# Designing a minibinder against the chaperone Skp

An accessible phenylalanine sits on a helix of the target, with an arginine and an aspartate just before it in the sequence and an isoleucine just after. That mixture of grease and charge sets the problem for any binder docking here. The target is Skp, a bacterial chaperone that escorts outer membrane proteins across the periplasm. The binder is a 77-residue helical minibinder.

No one has measured how tightly any of these designs bind: the structures and the outcomes alike are computed predictions.

Target sequence: MRGFMIPLMALLVSACASSGPRVGVIQVKVVMDESPWALGQVEALKKEISSREKILDEKCVEPLKKVEARLQELLDRPDADEEKSSVIMTKRQMYDGCVVMRSQMQDEISRIRDKFISDLMTKISDGAGIVAKRRKLDLVLLHQQQGPVVWSGPRVDITGEVKKLMDTEP

Starting binder sequence: MNREDIRPEELFRELIEELRNGNGNPEEIIEEVKSKLSPGDAFMLLIEAFKEGDPEAVDIFFDAFVEMFEAKAERRR

Computed backbone of the complex, before any changes:
């Protein structure tokens, strides 16, 4: 009976010594510096912005160039006063429509940029949450140069694991 | 002070002050960020501008981030 109690007490003390608060630290800069996932997001973003710019070119820039060229042709013809007036009115109408369309397109692009920034931050946060659950972390902090994290050792640094999750998910 | 050791947040304050004083040229700021910082550093500046609600700074650091990230990826090919 006495020998069993001594070994059992030693085993219990060892098990208890392994528990403590668990903190993770992420260096967002490192996650973003070389991220295939972020590259994919940038490529998708550029396509989305480019398609709106193409619409503006097709519906505004190119039609206005054509109307201006037509008006220039008519300026060289002294007998075309009625058509000149019609083309001037068309040009004014197109220009006014283009001002509105350009403003709407700029607002859309601004919303796309804001969503992109938010989606990147959410992706990092979601990856951090997955790692935190796997490692049973109590807290995850972002390392910022003027933030509360002055220094962190390698055992709390989860940057690589978070980056790996982000880079393997579409 | 060693110019090659400029911290991103110090550069951020410097560039934002130039913009607010009307001294900043957005294209020159973009090129300065691209020449001195990594894509990750530019992303941290973008987040800071976004949190401060500074839409002009967001536009500038967004453009810098996108241009830098693509240029870096192309060099890896």
């Amino acid at each position: 009976m006495r020998g069993f109690m001594i070994p059992l007490m030693a085993l219990l003390v060892s098990a208890c010594a392994s528990s403590g608060p668990r903190v993770g630290v992420i260096q967002v800069k490192v996650v973003m510096d070389e991220s295939p996932w972020a590259l994919g997001q940038v490529e998708a973003l550029k396509k989305e912005i480019s398609s709106r710019e193409k619409i503006l070119d097709e519906k505004c820039v190119e039609p206005l160039k054509k109307v201006e060229a037509r008006l220039q042709e008519l300026l060289d013809r002294p007998d075309a006063d009625e058509e000149k007036s019609s083309v001037i009115m068309t040009k004014r109408q197109m220009y006014d429509g283009c001002v509105v369309m350009r403003s709407q397109m700029q607002d859309e692009i601004s919303r796309i940029r804001d969503k992109f920034i938010s989606d990147l931050m959410t992706k990092i946060s979601d990856g951090a949450g997955i790692v935190a659950k796997r490692r049973k972390l109590d807290l995850v902090l972002l390392h910022q140069q003027q933030g509360p994290v002055v220094w962190s050792g390698p055992r709390v640094d989860i940057t690589g694991e978070v980056k790996k999750l982000m880079d393997t998910e579409p | 002070m060693n110019r090659e050791d400029i911290r991103p947040e110090e550069l951020f304050r410097e560039l934002i002050e130039e913009l607010r004083n009307g001294n900043g040229n957005p294209e020159e700021i973009i090129e300065e960020v691209k020449s001195k910082l990594s894509p990750g550093d530019a992303f941290m500046l973008l987040i800071e501008a976004f949190k401060e609600g500074d839409p002009e700074a967001v536009d500038i650091f967004f453009d810098a981030f996108v241009e830098m990230f693509e240029a870096k990826a192309e060099r890896r090919r």

The phenylalanine is the target's Phe116, flanked by Arg113, Asp114 and Ile117. Nearby, Val28, Met32, Leu39, Val42 and Leu45 add greasy surface, while Lys29, Asp33 and Lys46 add charge. In the starting model, the binder met this surface mainly with helices 3 and 4. Phe43, Met44, Leu46 and Phe50 lined helix 3; Phe62, Phe65 and Phe69 lined helix 4. Asp41 paired with the target's Lys29, Asp59 with Arg113, and Glu70 with Lys46. This design was the first baseline.

## Glutamine in place of Leu46 and methionine in place of Phe50

There was reason to expect that this pair of changes on helix 3 made binding weaker than the baseline's. Leu46 had packed against the target's Ile117, and Gln46 still did. Phe50 had covered Asp114 and Ile117; Met50 kept only Ile117. Polar glutamine probably suits a greasy neighbor less well than leucine, but the pair cannot be separated. The baseline stayed.

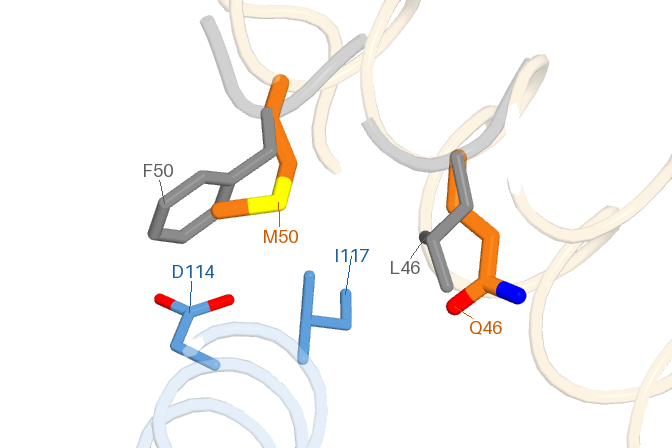
Close-up of Gln46 and Met50 near the target's Asp114 and Ile117, with the old side chains in gray, the new ones in orange and the target in blue. These views use one predicted model apiece and draw its polar contacts as dashes; some don't hold up in repeat predictions, and the text doesn't count them.

## Histidine in place of Phe65

With histidine in place, the target was predicted to be engaged far worse than by the baseline. Phe65, on helix 4, had packed between the target's Met32 and Phe116. The model could not place His65 with any confidence. Histidine is aromatic too, but smaller and more polar, which probably fits this greasy spot poorly. The change was dropped.

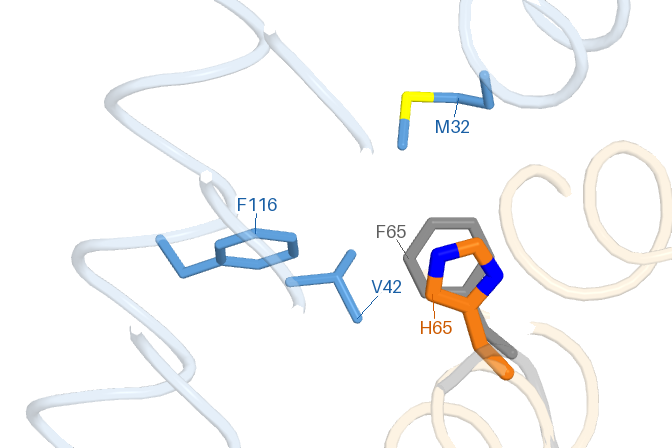
Close-up of His65 in place of Phe65, with the target's Met32, Val42 and Phe116.

## Serine in place of Arg7 and alanine in place of Val58

The interaction made by this double mutant was predicted to lose strength against the baseline. Arg7, in a loop, had no lasting contact with the target, and neither did Ser7. Val58, on helix 4, had only grazed the target's Ile117, and Ala58 lost even that. Phe65 picked up Leu120. The shorter alanine may have left a small gap, though the contacts do not show which change mattered. The baseline stayed.

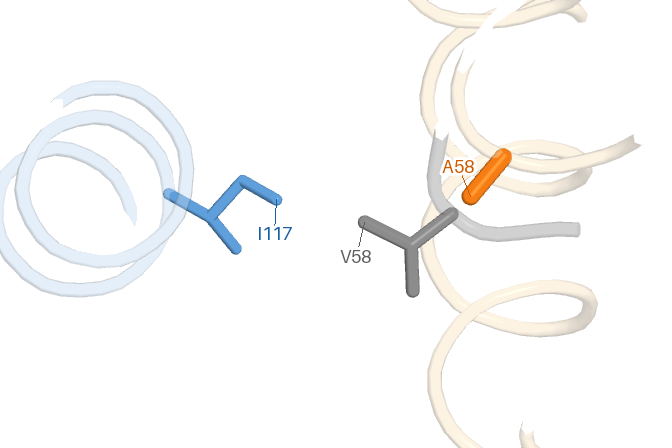
Close-up of Ala58 in place of Val58, with the target's Ile117.

## Aspartate in place of Phe50

Predicted call for this mutant: no real difference in binding. Phe50 had packed on the target's Asp114 and Ile117. Asp50 gave up that packing and put a negative charge close to Asp114, which should repel it. Phe65 gained a contact with Leu120, but the contacts do not clearly explain why the predicted loss was so small. The baseline was kept.

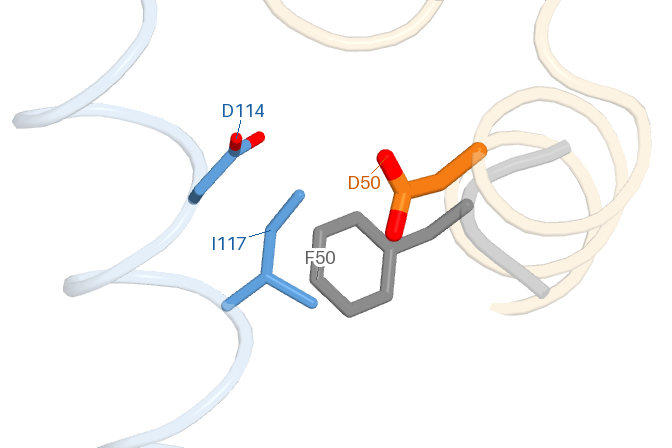
Close-up of Asp50 in place of Phe50, with the target's Asp114 and Ile117.

## Aspartate in place of Pro55

Adopting this change was predicted to hold the target more tightly than the baseline did. Pro55, on helix 4, had made no steady contact, and Asp55 came only just within reach of the target's Arg113. Attraction between opposite charges may have helped, although so slight a contact is thin evidence. Asp55 was carried forward into the new baseline.

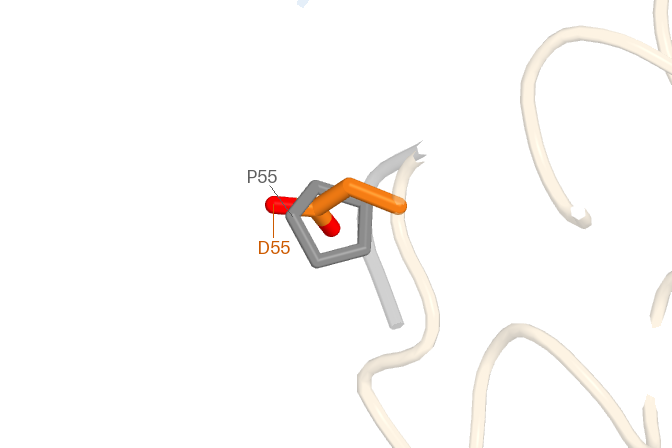
Close-up of Asp55 in place of Pro55, with no target residue close enough to be drawn.

## Tyrosine in place of Ser38

The effect on target engagement was predicted to be a large reduction relative to the baseline. Ser38, in the loop before helix 3, had hydrogen-bonded to the target's Asp33. Tyr38 had no reliable placement in the model. Tyrosine can also form hydrogen bonds, so its much greater bulk is the likelier problem. Ser38 was retained.

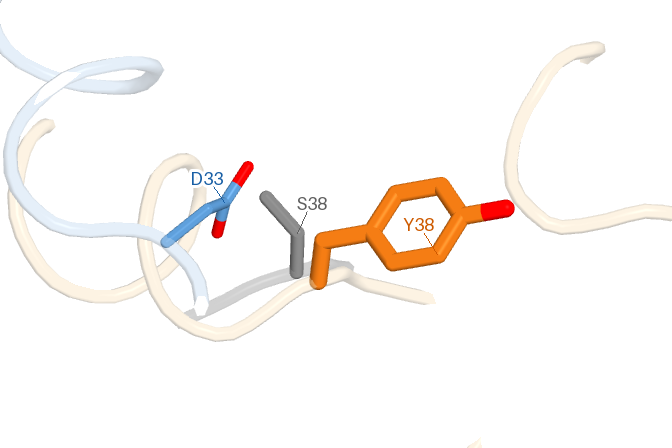
Close-up of Tyr38 in place of Ser38, with the target's Asp33.

## Tryptophan in place of Gly40

There was reason to expect that this change made binding much weaker. Gly40, early in helix 3, had used its backbone to hydrogen-bond to the target's Asp33. With Trp40, the model lost confidence in how this position met the target. The largest of the side chains had gone where there had been none, and there was probably no room for it. Gly40 stayed in the baseline.

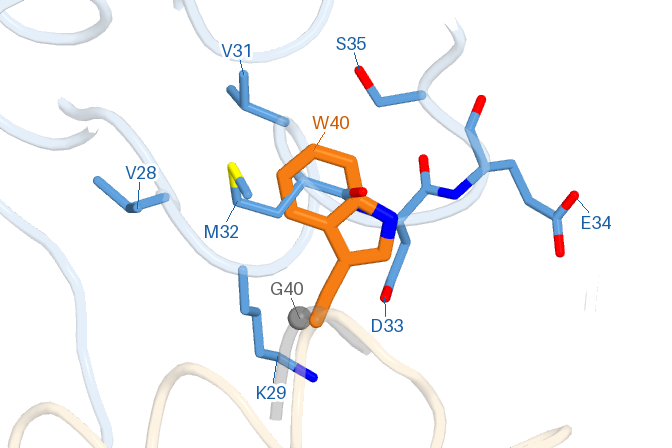
Close-up of Trp40 in place of Gly40, laid onto the earlier design's pose, with the target's Val28, Lys29, Val31, Met32, Asp33, Glu34 and Ser35.

## Aspartate in place of Phe65 and glutamine in place of Glu70

With both changes in place, the target was predicted to be engaged far worse than by the baseline. Phe65 had packed on the target's Met32 and Phe116, while Glu70, further along helix 4, had formed a salt bridge with Lys46. Neither new residue could be placed with confidence. Aspartate put charge among greasy residues and glutamine removed a charge that had a partner; either could have hurt. The baseline stood.

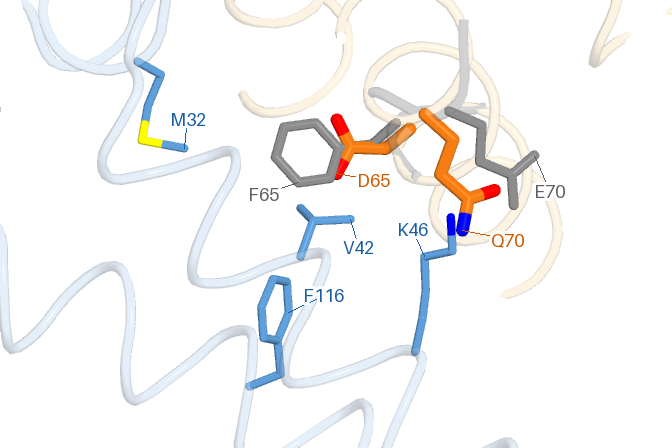
Close-up of Asp65 and Gln70, laid onto the earlier design's pose, with the target's Met32, Val42, Lys46 and Phe116.

## Tryptophan in place of Met44

The interaction made by this mutant was predicted to lose much of its strength against the baseline. Met44, on helix 3, had packed on the target's Val28 and Lys29. Trp44 left both and lay against Gln144 and Gln145 instead. The bulkier ring probably did not fit where methionine had, and it traded a partly greasy contact for a polar one. Met44 was kept.

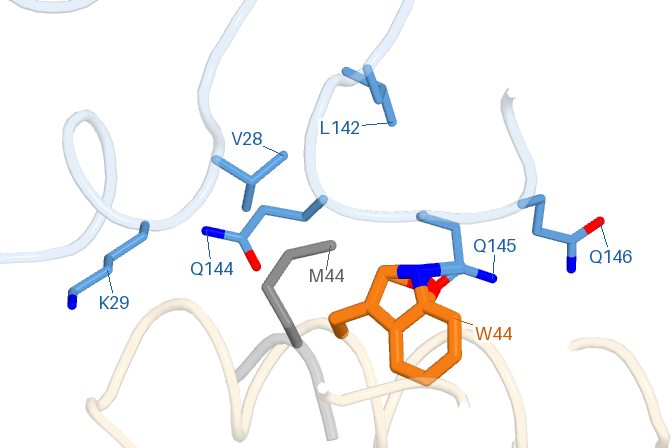
Close-up of Trp44 in place of Met44, with the target's Val28, Lys29, Leu142, Gln144, Gln145 and Gln146.

## Threonine in place of Phe65 and asparagine in place of Val66

Predicted call for this pair: much weaker binding. Phe65 had packed on the target's Met32 and Phe116, and its neighbor Val66 on Val42 and Lys46. Neither replacement had a dependable position in the model. Both are more polar than what they replaced, and threonine is far smaller than phenylalanine, so greasy contact was probably lost. The pair does not show how the blame divides. The baseline was unchanged.

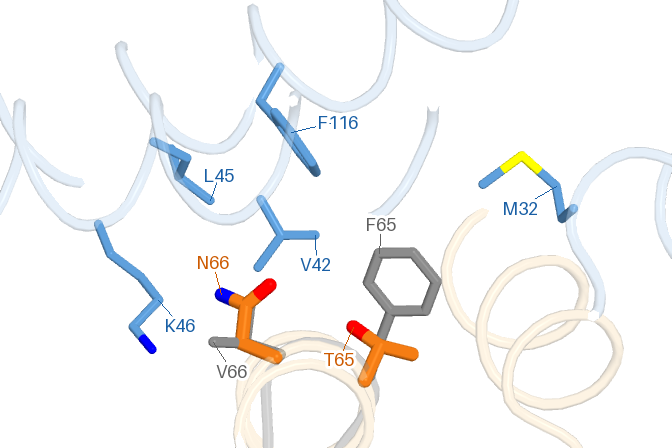
Close-up of Thr65 and Asn66, laid onto the earlier design's pose, with the target's Met32, Val42, Leu45, Lys46 and Phe116.

## Arginine in place of Phe50

Had this change been adopted, the target was predicted to be held about as tightly as before. Arg50 kept the packing on the target's Asp114 and Ile117, and added a salt bridge to Asp114 and a hydrogen bond to Ser118. Elsewhere, Phe65 gained Leu120 and Met44 lost Lys29. The new polar contacts may simply have offset the lost aromatic ring. Since aspartate had also matched the baseline here, the position looked tolerant. Phe50 stayed.

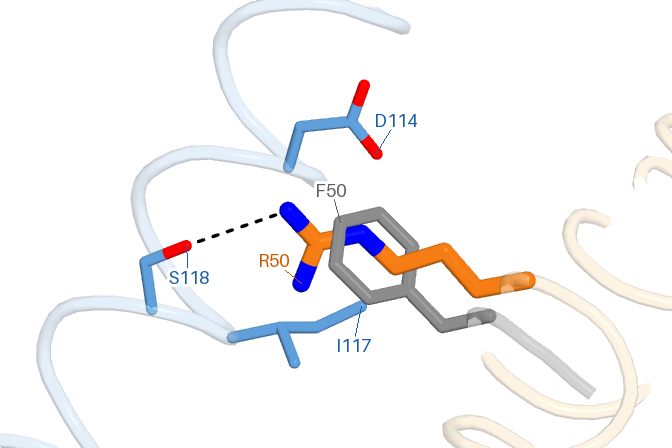
Close-up of Arg50 in place of Phe50, with the target's Asp114, Ile117 and Ser118.

## Methionine in place of Phe12

The effect on target engagement was predicted to be an improvement over the baseline. Phe12, on helix 1, had no steady contact with the target, and nor did Met12. The contacts therefore offer no explanation; an effect within the binder itself is possible but not shown. Met12 joined Asp55 in the new baseline.

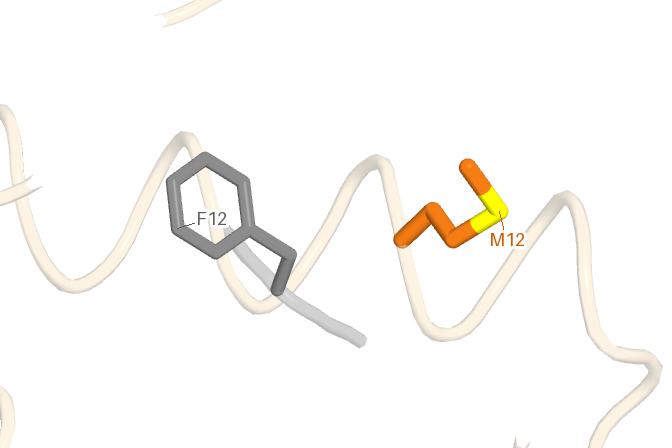
Close-up of Met12 in place of Phe12, with no target residue close enough to be drawn.

## Glutamate in place of Leu46 and arginine in place of Val58

There was reason to expect that this pair made binding much weaker. Leu46 had packed on the target's Ile117, and Val58 on Arg113. Neither new side chain was confidently placed. Glutamate brought charge to a greasy contact, and arginine brought positive charge towards Arg113; both are plausible faults, but they were not tested apart. The baseline remained.

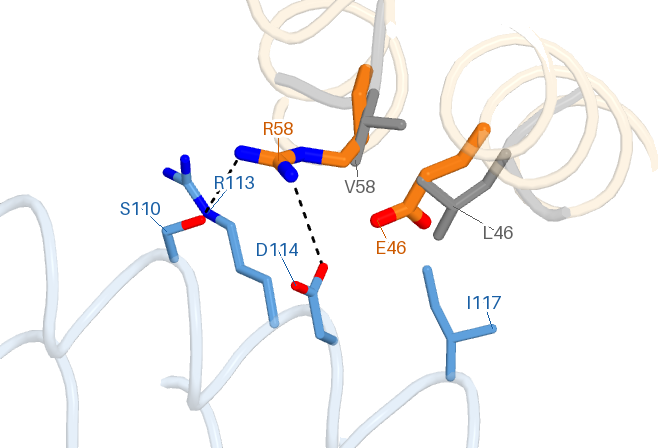
Close-up of Glu46 and Arg58, with the target's Ser110, Arg113, Asp114 and Ile117.

## Isoleucine in place of Val66 and methionine in place of Phe69

With both changes in place, the target was predicted to be engaged better than by the baseline. Val66 had packed on the target's Lys46; the slightly larger Ile66 reached Val42 and Leu45 as well. Met69 kept Phe69's contacts with Ala38, Leu39 and Val42. Lys72 gained packing on Leu39 and a hydrogen bond to the backbone of Asp33, while Phe62 lost Phe116. The added greasy contact probably helped, but the two changes share the credit. Both were carried forward.

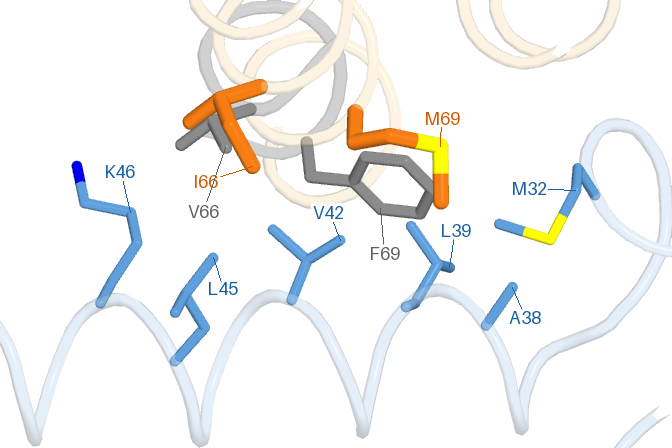
Close-up of Ile66 and Met69, with the target's Met32, Ala38, Leu39, Val42, Leu45 and Lys46.

## Threonine in place of Val58

The interaction made by this mutant was predicted to keep the strength of the baseline's. Val58 had packed on the target's Arg113, and Thr58 did the same. The two side chains are nearly equal in size, which probably explains the small effect. Val58 was kept.

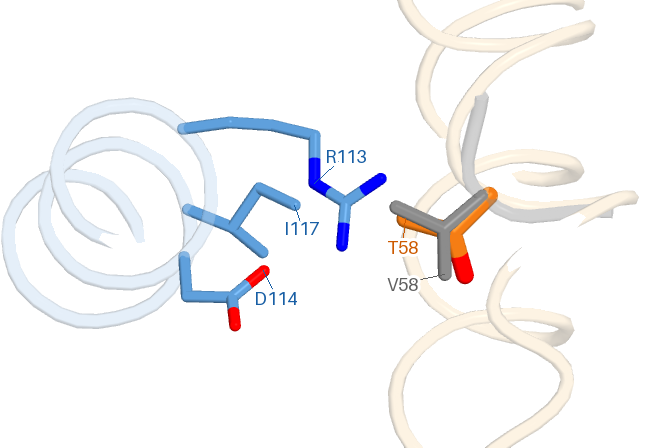
Close-up of Thr58 in place of Val58, with the target's Arg113, Asp114 and Ile117.

## Glutamate in place of Phe62 and serine in place of Ala73

Predicted call for this pair: weaker binding. Phe62 had packed on the target's Leu45 and Arg113. Glu62 kept Arg113 and touched Ile117, but lost Leu45 and came close to the like charge of Asp114. Ser73 gained a hydrogen bond to Glu43, and the binder's Asp63 a salt bridge with Arg113. Those gains evidently did not compensate in the prediction, perhaps because greasy contact and charge repulsion weighed more. The baseline stayed.

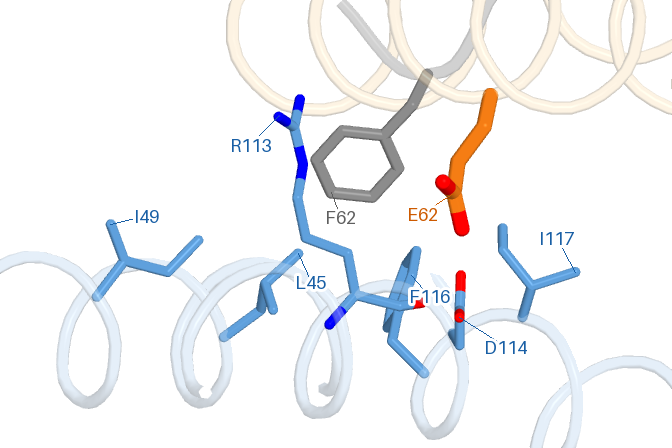
Close-up of Glu62 in place of Phe62, with the target's Leu45, Ile49, Arg113, Asp114, Phe116 and Ile117.

## Asparagine in place of Phe43

Had this change been adopted, the target was predicted to be held far more weakly. Phe43, on helix 3, had packed on the target's Val28, Met32, Leu120 and Met121. Asn43 could not be placed reliably. A small polar side chain probably cannot replace a large greasy one among four such neighbors. Phe43 was retained.

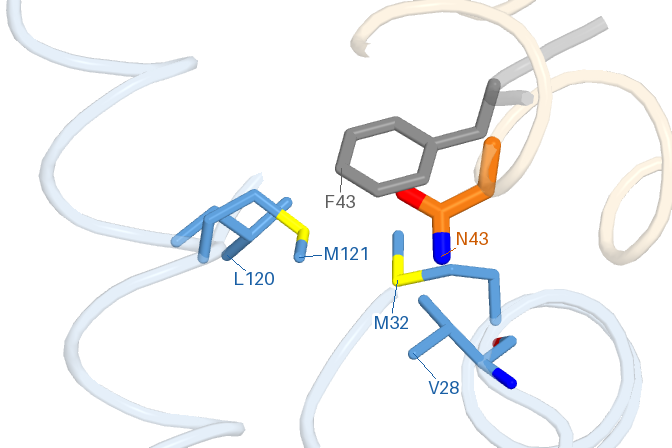
Close-up of Asn43 in place of Phe43, laid onto the earlier design's pose, with the target's Val28, Met32, Leu120 and Met121.

## The best design

The best design carried four changes from the start: Met12, Asp55, Ile66 and Met69. It was predicted to bind far better than the starting design, with a confidently modelled interface.

Final binder sequence: MNREDIRPEELMRELIEELRNGNGNPEEIIEEVKSKLSPGDAFMLLIEAFKEGDDEAVDIFFDAFIEMMEAKAERRR

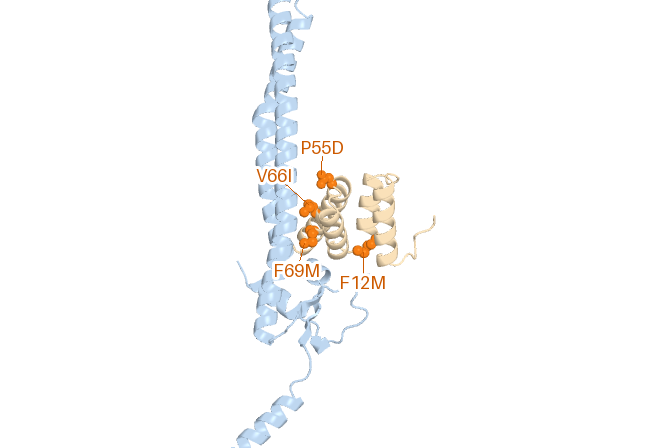
The whole final complex, with the target in pale blue, the binder in pale orange and the side chains that differ from the start as orange spheres.

## What this target wants from a binder

The predictions favored a greasy core. Phe43 and Phe65 met the target around Met32, Phe116 and Leu120, and every replacement tried at either position was predicted to be far worse. Histidine's result at position 65 suggested that being aromatic was not enough; size and greasiness seemed to count too. Met44 also looked well suited, and tryptophan was too much there.

Near the target's Asp33, the predictions favored small residues: Ser38 and Gly40. Bulk was best avoided at both.

On helix 4, somewhat fuller greasy side chains at 66 and 69 appeared to suit Leu39, Val42 and Leu45, though they were tested only together. Phe62 and Leu46 probably also need to stay greasy, but their replacements always came with a second change.

Charge seemed to work best with a partner. Asp55 and Asp59 lay on the side of Arg113, and Glu70 paired with Lys46, although no single change tested those two salt bridges. Position 58 accepted valine or threonine; alanine and arginine fared worse there, each alongside another change. Position 50 was forgiving, accepting either charge, so it is a reasonable place to vary. Met12 is a reminder that a predicted gain can come from a residue that never touches the target.